# Reading a minibinder interface on a fungal GAF domain-like protein

The binder covers a largely helical patch on a fungal GAF domain-like protein, where leucines, a serine and a lysine lie among negatively charged glutamates. It is a 69-residue minibinder that meets this surface with two helices.

Target sequence: MTIDSDIKTTQVKFWEEFLLKAESLVEGQTNWVSNLSNISALLYHELRTPEYPELAKDVNWAGFYLLNEENPKDLILGPFQGKIACVQIPYGKGVCGAGYKDGVSQLVHDVHQFPGHIACDSESESELVVPIFIDDKKKIGVIDIDCKTVNGFNEIDQEYVEKLSKLITDKCNFSYYKPLAIE

Starting binder: NEIRREIRELQRILAGLLVIQQALKDKQARLGGKSKAVNQAIAATQQAIQAVLEALIILKEERRREEAQ

Structure prediction before any mutation:
């Protein structure tokens, strides 16, 4: 067994435990604001200071961009942990916009090699963006995680954040995701 | 049913342990990691978290087997 194989086994164990923790935090509550807020905190803190120290990532932002009901091609800032962020992401722009537009996860090992990267936090060096689908069909936003070092994320991280995306849509009620009309 | 109820109860316990762990880690950071008592409390809390995670894995597999019947 190699050191790389041991790290990947530990990484899988970390993520399996992460998903159990995420599910426990959202159980009994379907409000997406509350649930996405707690999941953002769990992502931010567990990735930065995991029980398995060799897996620690220098994550500087973790959270959500959600469809903007007033302009559904664009994304608007949802719950998150980190420094002040861009409020809106134009359709197809940046890693988040590409992931949302294409409906495909974006595993970016070096943001400086990504055409059209939007640098809301200039310290970000790598980024993982995972689209969120209701019923595997309707895009409602993305999960976005930034790291201050290049190669911060790998395919195992992508796989499990994709599983987290499904957990979110299974447990959260998005039927009230519509701002009140104020005319 | 009883298995689903037990899972929900353990999930509630786990959520509470995660809050306690956060508070202890915040105190550890404020003390610069130098408090032996706080470090010991963090270790004990992690042991409790691990035990609950293992119990949840067992119960979820048991539920899956019953639902497949």

From binder helix 1, Arg8, Gln11, Leu14 and Leu18 cover target Lys21, Ser24, Leu25 and Glu27. From helix 2, Gln46, Gln50, Leu53, Ile57 and Lys60 meet target Glu17, Leu20, Glu23 and Glu51.

Each mutant carries substitutions in the best binder so far, called the incumbent. All structures and outcomes here are computed, not measured in an assay.

## Mutant 1

With proline in place of both Leu14 and Gln21, and methionine in place of Leu53, the binder is predicted to bind far less avidly. The original leucines cover target Glu17, Leu20, Lys21 and Ser24, whereas the mutant has no reliable placement. Proline disrupts helical hydrogen bonding, so damage to helix 1 is a likely cause, though no substitution is isolated.

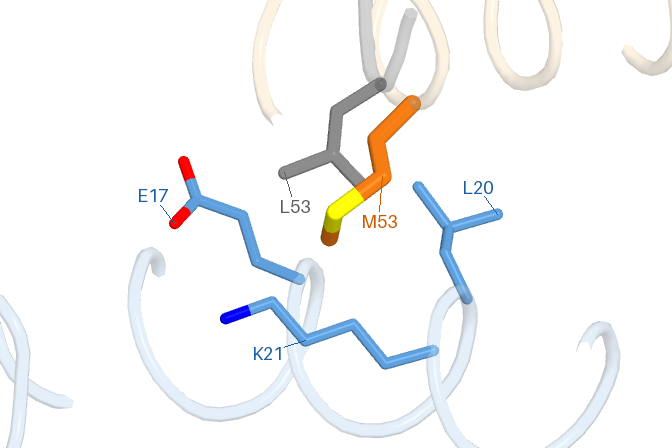
Methionine (orange) in place of Leu53 (gray), overlaid on the earlier pose beside target Glu17, Leu20 and Lys21 (blue). In every panel, a dashed line is a polar contact in that particular model; some don't hold up in repeat predictions, and the text doesn't count them.

## Mutant 2

If we put tyrosine in place of Gln11, valine in place of Ala15 and alanine in place of Ile42, the incumbent is expected to be matched, and it stays. Tyr11 adds a hydrogen bond to target Glu23, and Val15 rests against target Ser24 and Leu25. Binder Arg8 and Leu18, however, lose their packing with target Glu27 and Leu25 respectively, so gains and losses may cancel.

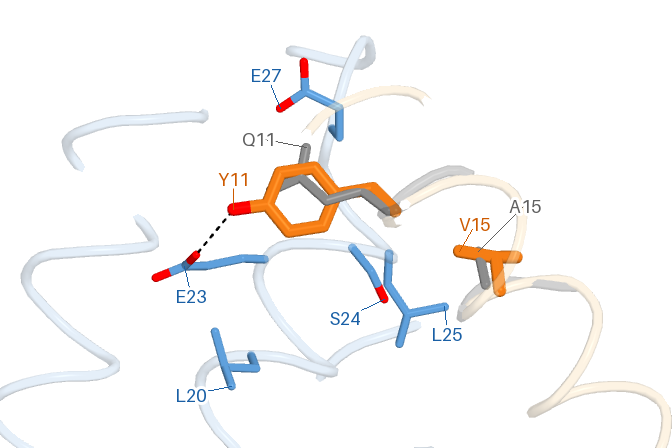
Tyrosine in place of Gln11 and valine in place of Ala15, with target Glu23, Ser24, Leu25 and Glu27.

## Mutant 3

If methionine is introduced in place of Ile49, predicted binding stays about the same. The isoleucine only grazes target Lys21, and methionine finds no lasting partner. A new hydrogen bond from binder Gln46 to target Glu51 brings no evident benefit, and Ile49 is kept.

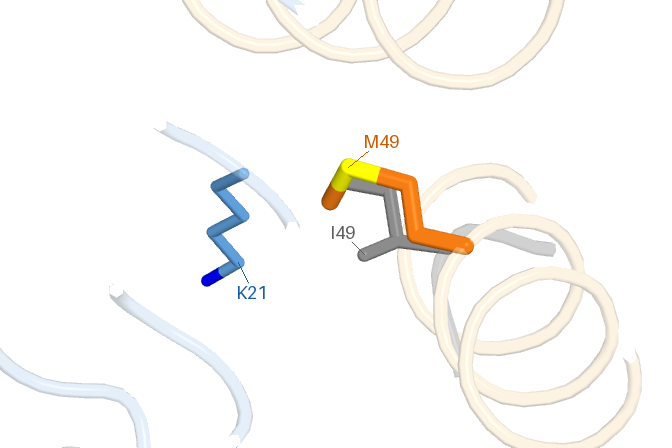
Methionine in place of Ile49, near target Lys21.

## Mutant 4

For tyrosine in place of Ala15 and tryptophan in place of both Leu18 and Ile49, the direction of predicted binding is sharply downward. Binder Leu18 normally lies against target Lys21 and Leu25, with the other two positions just within reach of the same helix. No dependable complex emerges, perhaps because three bulky rings overcrowd that space.

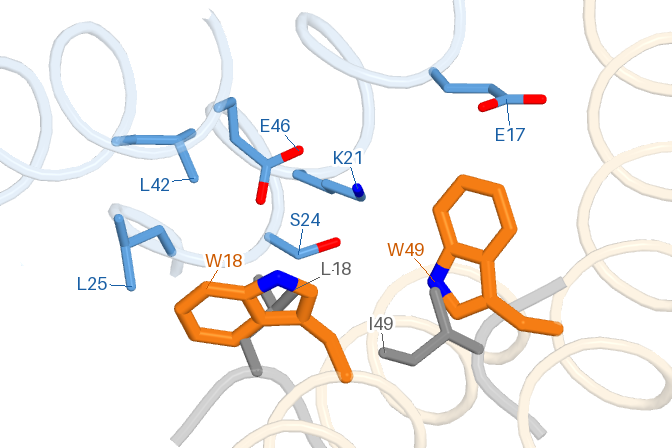
Tryptophan in place of Leu18 and Ile49, with target Glu17, Lys21, Ser24, Leu25, Leu42 and Glu46.

## Mutant 5

Glutamate in place of Lys25 yields a binder modelled to grip far less firmly. The lysine has no persistent contact in the incumbent, yet the mutant cannot be placed with confidence. Lost contacts do not explain this; repulsion between the new negative charge and the acidic target surface might.

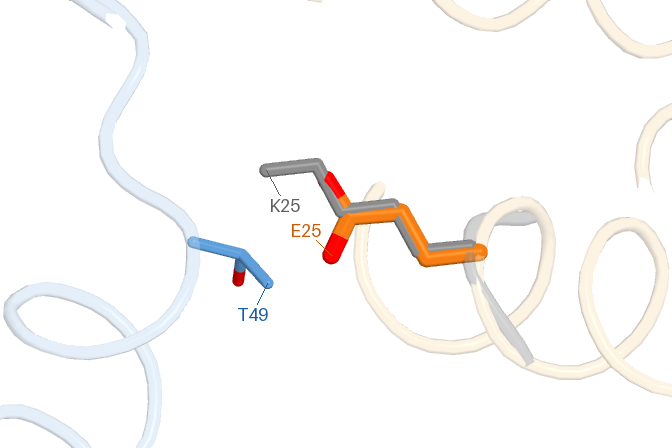
Glutamate in place of Lys25, overlaid on the earlier pose near target Thr49.

## Mutant 6

With arginine in place of Glu9, the binder is predicted to bind more avidly. Neither side chain steadily touches the target, but neighbouring binder Arg8 goes from simple packing to a salt bridge with target Glu27. Exchanging negative charge for positive plausibly suits this acidic patch even without direct contact. This mutant becomes the incumbent.

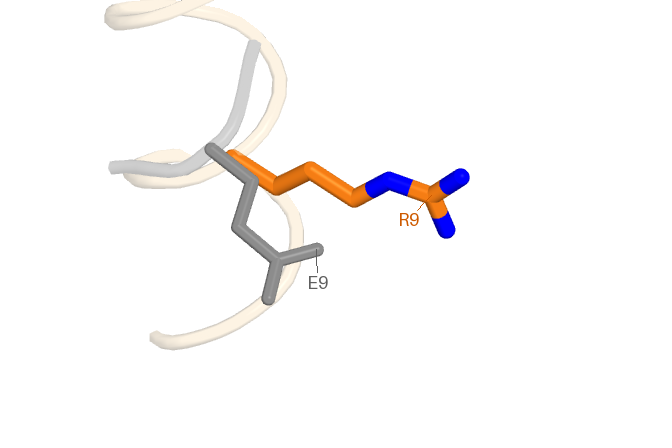
Arginine in place of Glu9, with no target residue near enough to draw.

## Mutant 7

If valine goes in place of Ile57, the incumbent is expected to remain by far the better binder. The isoleucine sits against target Leu20, while the valine mutant has no trustworthy bound arrangement. Valine is just one carbon smaller, which suggests that this hydrophobic contact depends on reach.

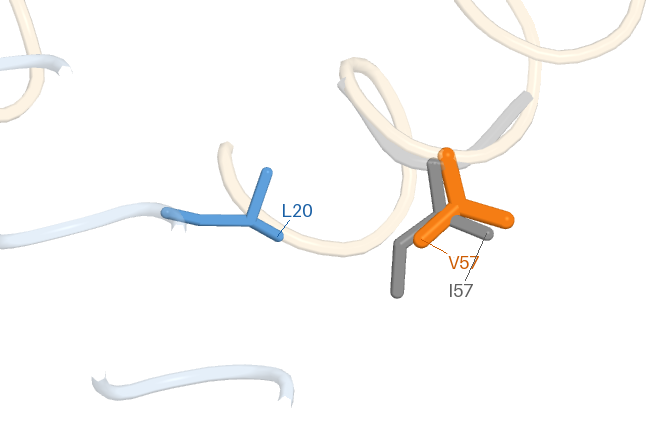
Valine in place of Ile57, overlaid on the earlier pose beside target Leu20.

## Mutant 8

If we introduce phenylalanine in place of Leu14, glutamine in place of Lys25, methionine in place of Gln46 and isoleucine in place of Leu53, predicted binding weakens greatly. In this incumbent, Lys25 forms a salt bridge with target Glu51, Gln46 touches the same glutamate, and both leucines meet target Lys21. The mutant's position is uncertain. Crowding by phenylalanine or loss of positive charge could be responsible, but the effects cannot be separated.

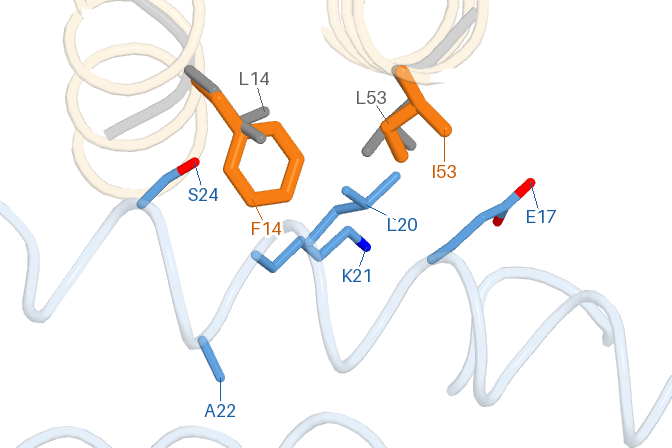
Isoleucine in place of Leu53 and phenylalanine in place of Leu14, overlaid on the earlier pose by target Glu17, Leu20, Lys21 and Ser24.

## Mutant 9

Isoleucine in place of Leu18, lysine in place of Gln21, tryptophan in place of Gln22 and glycine in place of Ala23 yield a binder modelled to grip more firmly. All four pass into the new incumbent.

Where binder Gln22 had no stable partner, Trp22 lies against target His45 and Glu46 and hydrogen-bonds to the latter. Binder Lys21 turns a glancing contact with target Glu51 into a salt bridge, despite approaching the target's own positive Lys21. Ile18 preserves the leucine's contacts, Gly23 makes none, and binder Ala15 settles against target Leu25. The wider footprint probably explains the gain.

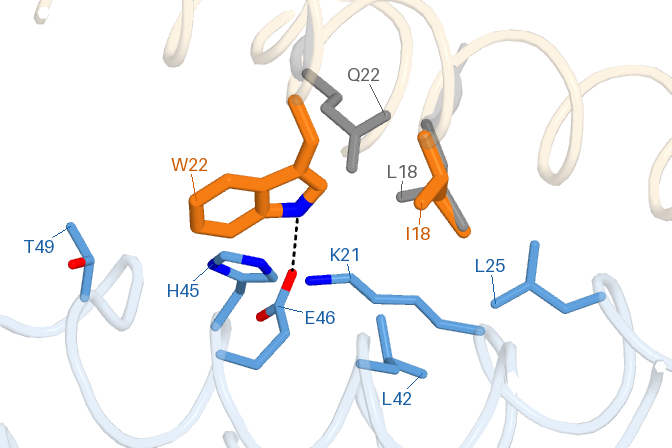
Isoleucine in place of Leu18 and tryptophan in place of Gln22, with target Lys21, Leu25, His45, Glu46 and Thr49.

## Mutant 10

With lysine in place of Arg4, the binder is predicted to bind much as before. Neither residue engages the target and the charge is conserved, so the interface presumably feels little difference. Arg4 stays.

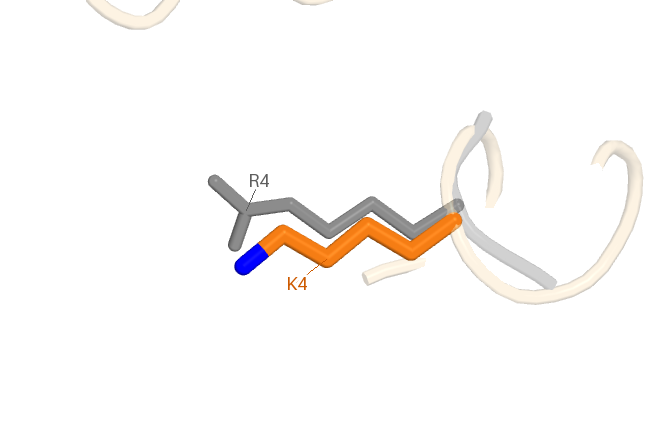
Lysine in place of Arg4, with no target residue near enough to draw.

## Mutant 11

If isoleucine goes in place of Leu53, the incumbent is expected to be matched but not displaced. Leucine touches target Glu17, Leu20 and Lys21, while isoleucine retains only Glu17. This tolerance suggests that the same substitution was not the sole cause of mutant 8's decline.

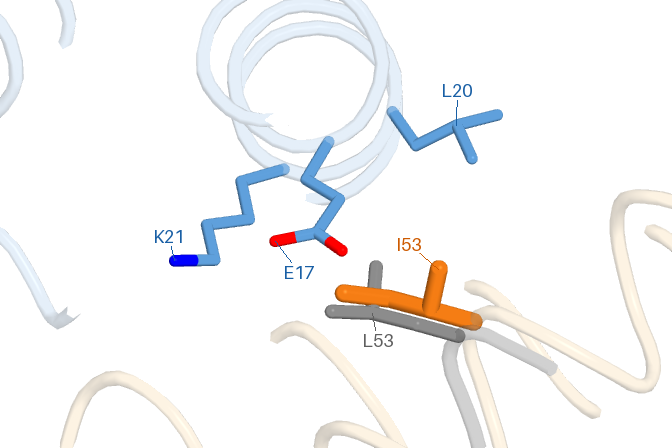
Isoleucine in place of Leu53, beside target Glu17, Leu20 and Lys21.

## Mutant 12

For arginine in place of binder Lys21, tyrosine in place of Lys25 and asparagine in place of Gln46, predicted binding heads steeply downward. Arg21 bridges to target Glu46 as well as Glu51. However, Tyr25 loses a faint contact with target Thr49, the shorter Asn46 no longer reaches target Glu51, and binder Ile18 leaves target Leu25. The extra salt bridge apparently cannot offset reduced packing and one fewer positive charge.

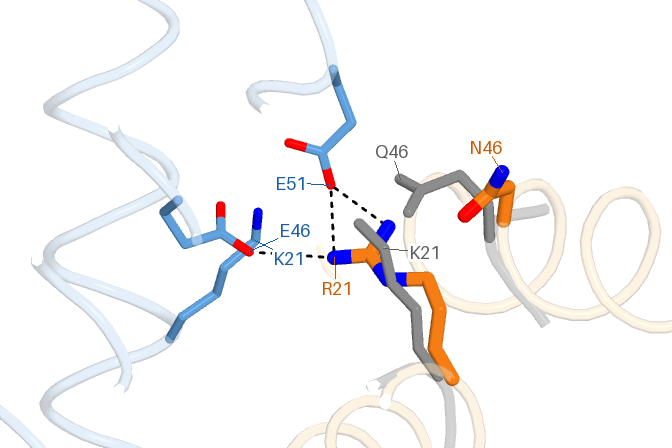
Arginine in place of binder Lys21 and asparagine in place of Gln46, with target Lys21, Glu46 and Glu51.

## Mutant 13

If glutamine is introduced in place of Trp22, predicted binding weakens. Packing against target His45 and Glu46 disappears, along with the hydrogen bond. This single reversal isolates one part of mutant 9 and shows that tryptophan contributes, probably because its indole offers both a broad face and a hydrogen-bond donor.

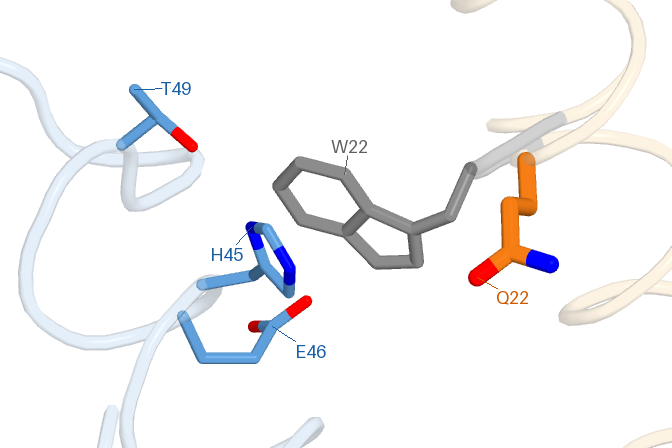
Glutamine in place of Trp22, near target His45, Glu46 and Thr49.

## Mutant 14

Arginine in place of binder Lys21, proline in place of both Gln50 and Leu53, and aspartate in place of Leu56 yield a binder modelled to grip far less firmly. Incumbent Gln50 brushes target Glu17 and Leu53 covers target Glu17, Leu20 and Lys21, but the mutant finds no convincing fit. The prolines probably distort helix 2, and aspartate may add unfavorable charge.

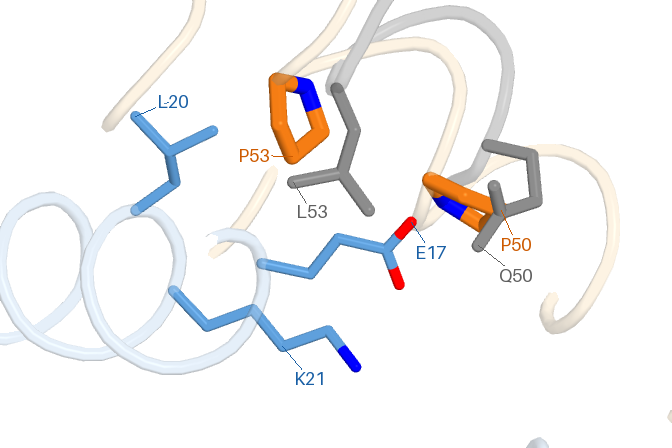
Proline in place of Leu53 and Gln50, overlaid on the earlier pose beside target Glu17, Leu20 and Lys21.

## Mutant 15

With serine in place of Leu14, tyrosine in place of Ile18, threonine in place of Trp22 and glutamine in place of Lys60, the binder is predicted to bind far less avidly. All four original residues pack against the target, and Lys60 also forms a salt bridge with target Glu23. No reliable complex remains, plausibly because so many supports change together.

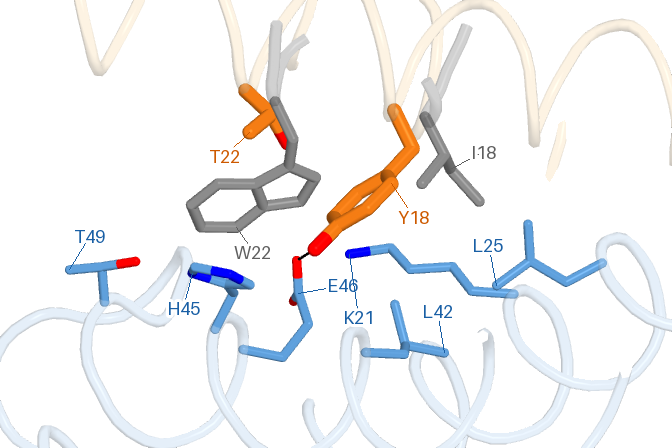
Tyrosine in place of Ile18 and threonine in place of Trp22, with target Lys21, Leu25, His45, Glu46 and Thr49.

## Mutant 16

If we put leucine in place of Ile18, glutamate in place of Ala44 and isoleucine in place of Leu53, the incumbent is expected to be outperformed. All three are kept. Leu18 still covers target Lys21 and Leu25, Ile53 retains only target Glu17, and position 44 remains without a partner. Elsewhere, binder Lys21 gains a salt bridge to target Glu46 and Trp22 reaches target Thr49. Leucine may seat helix 1 more favorably, but its contribution is not isolated.

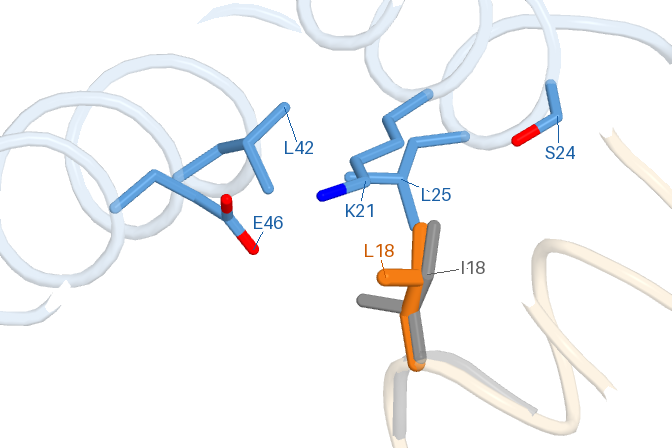
Leucine in place of Ile18, with target Lys21, Ser24, Leu25, Leu42 and Glu46.

## What this target wants from a binder

Mutant 16 is the best design overall, with predicted binding far better than at the start. Its new residues are Arg9, Lys21, Trp22, Gly23, Glu44 and Ile53.

Final binder: NEIRREIRRLQRILAGLLVIKWGLKDKQARLGGKSKAVNQAIAETQQAIQAVIEALIILKEERRREEAQ

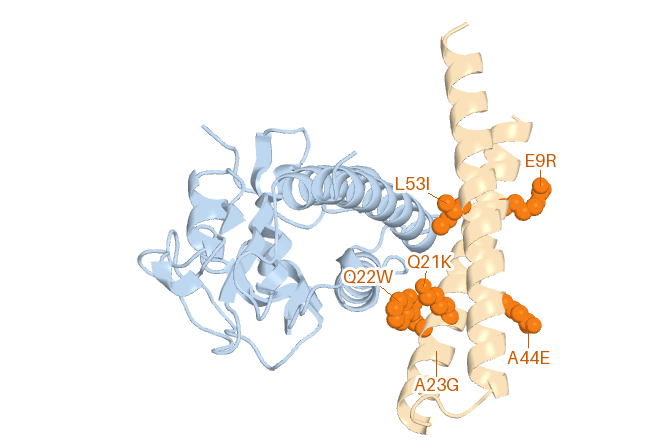
The final complex, with the target pale blue, the binder pale orange and side chains that differ from the start as orange spheres.

The predictions favor an aliphatic center: binder Leu14 and Leu18 over target Lys21, Ser24 and Leu25, Ile57 against target Leu20, and either leucine or isoleucine at position 53. Tryptophan at binder position 22 extends the interface to target His45, Glu46 and Thr49.

Around that center, they favor positive charge facing the glutamates. Binder Arg8 pairs with target Glu27, Lys60 with target Glu23, and binder Lys21 with target Glu46 and Glu51. Binder Arg9 and Lys25 are each preferred to glutamate, while Gln11 and Gln46 supply polar packing.

The clearest things to avoid are shortening Ile57 to valine, placing glutamate at binder position 25 and giving up Trp22. Combined substitutions also argue, less directly, against prolines within the helices and large aromatic rings at binder positions 14 and 18.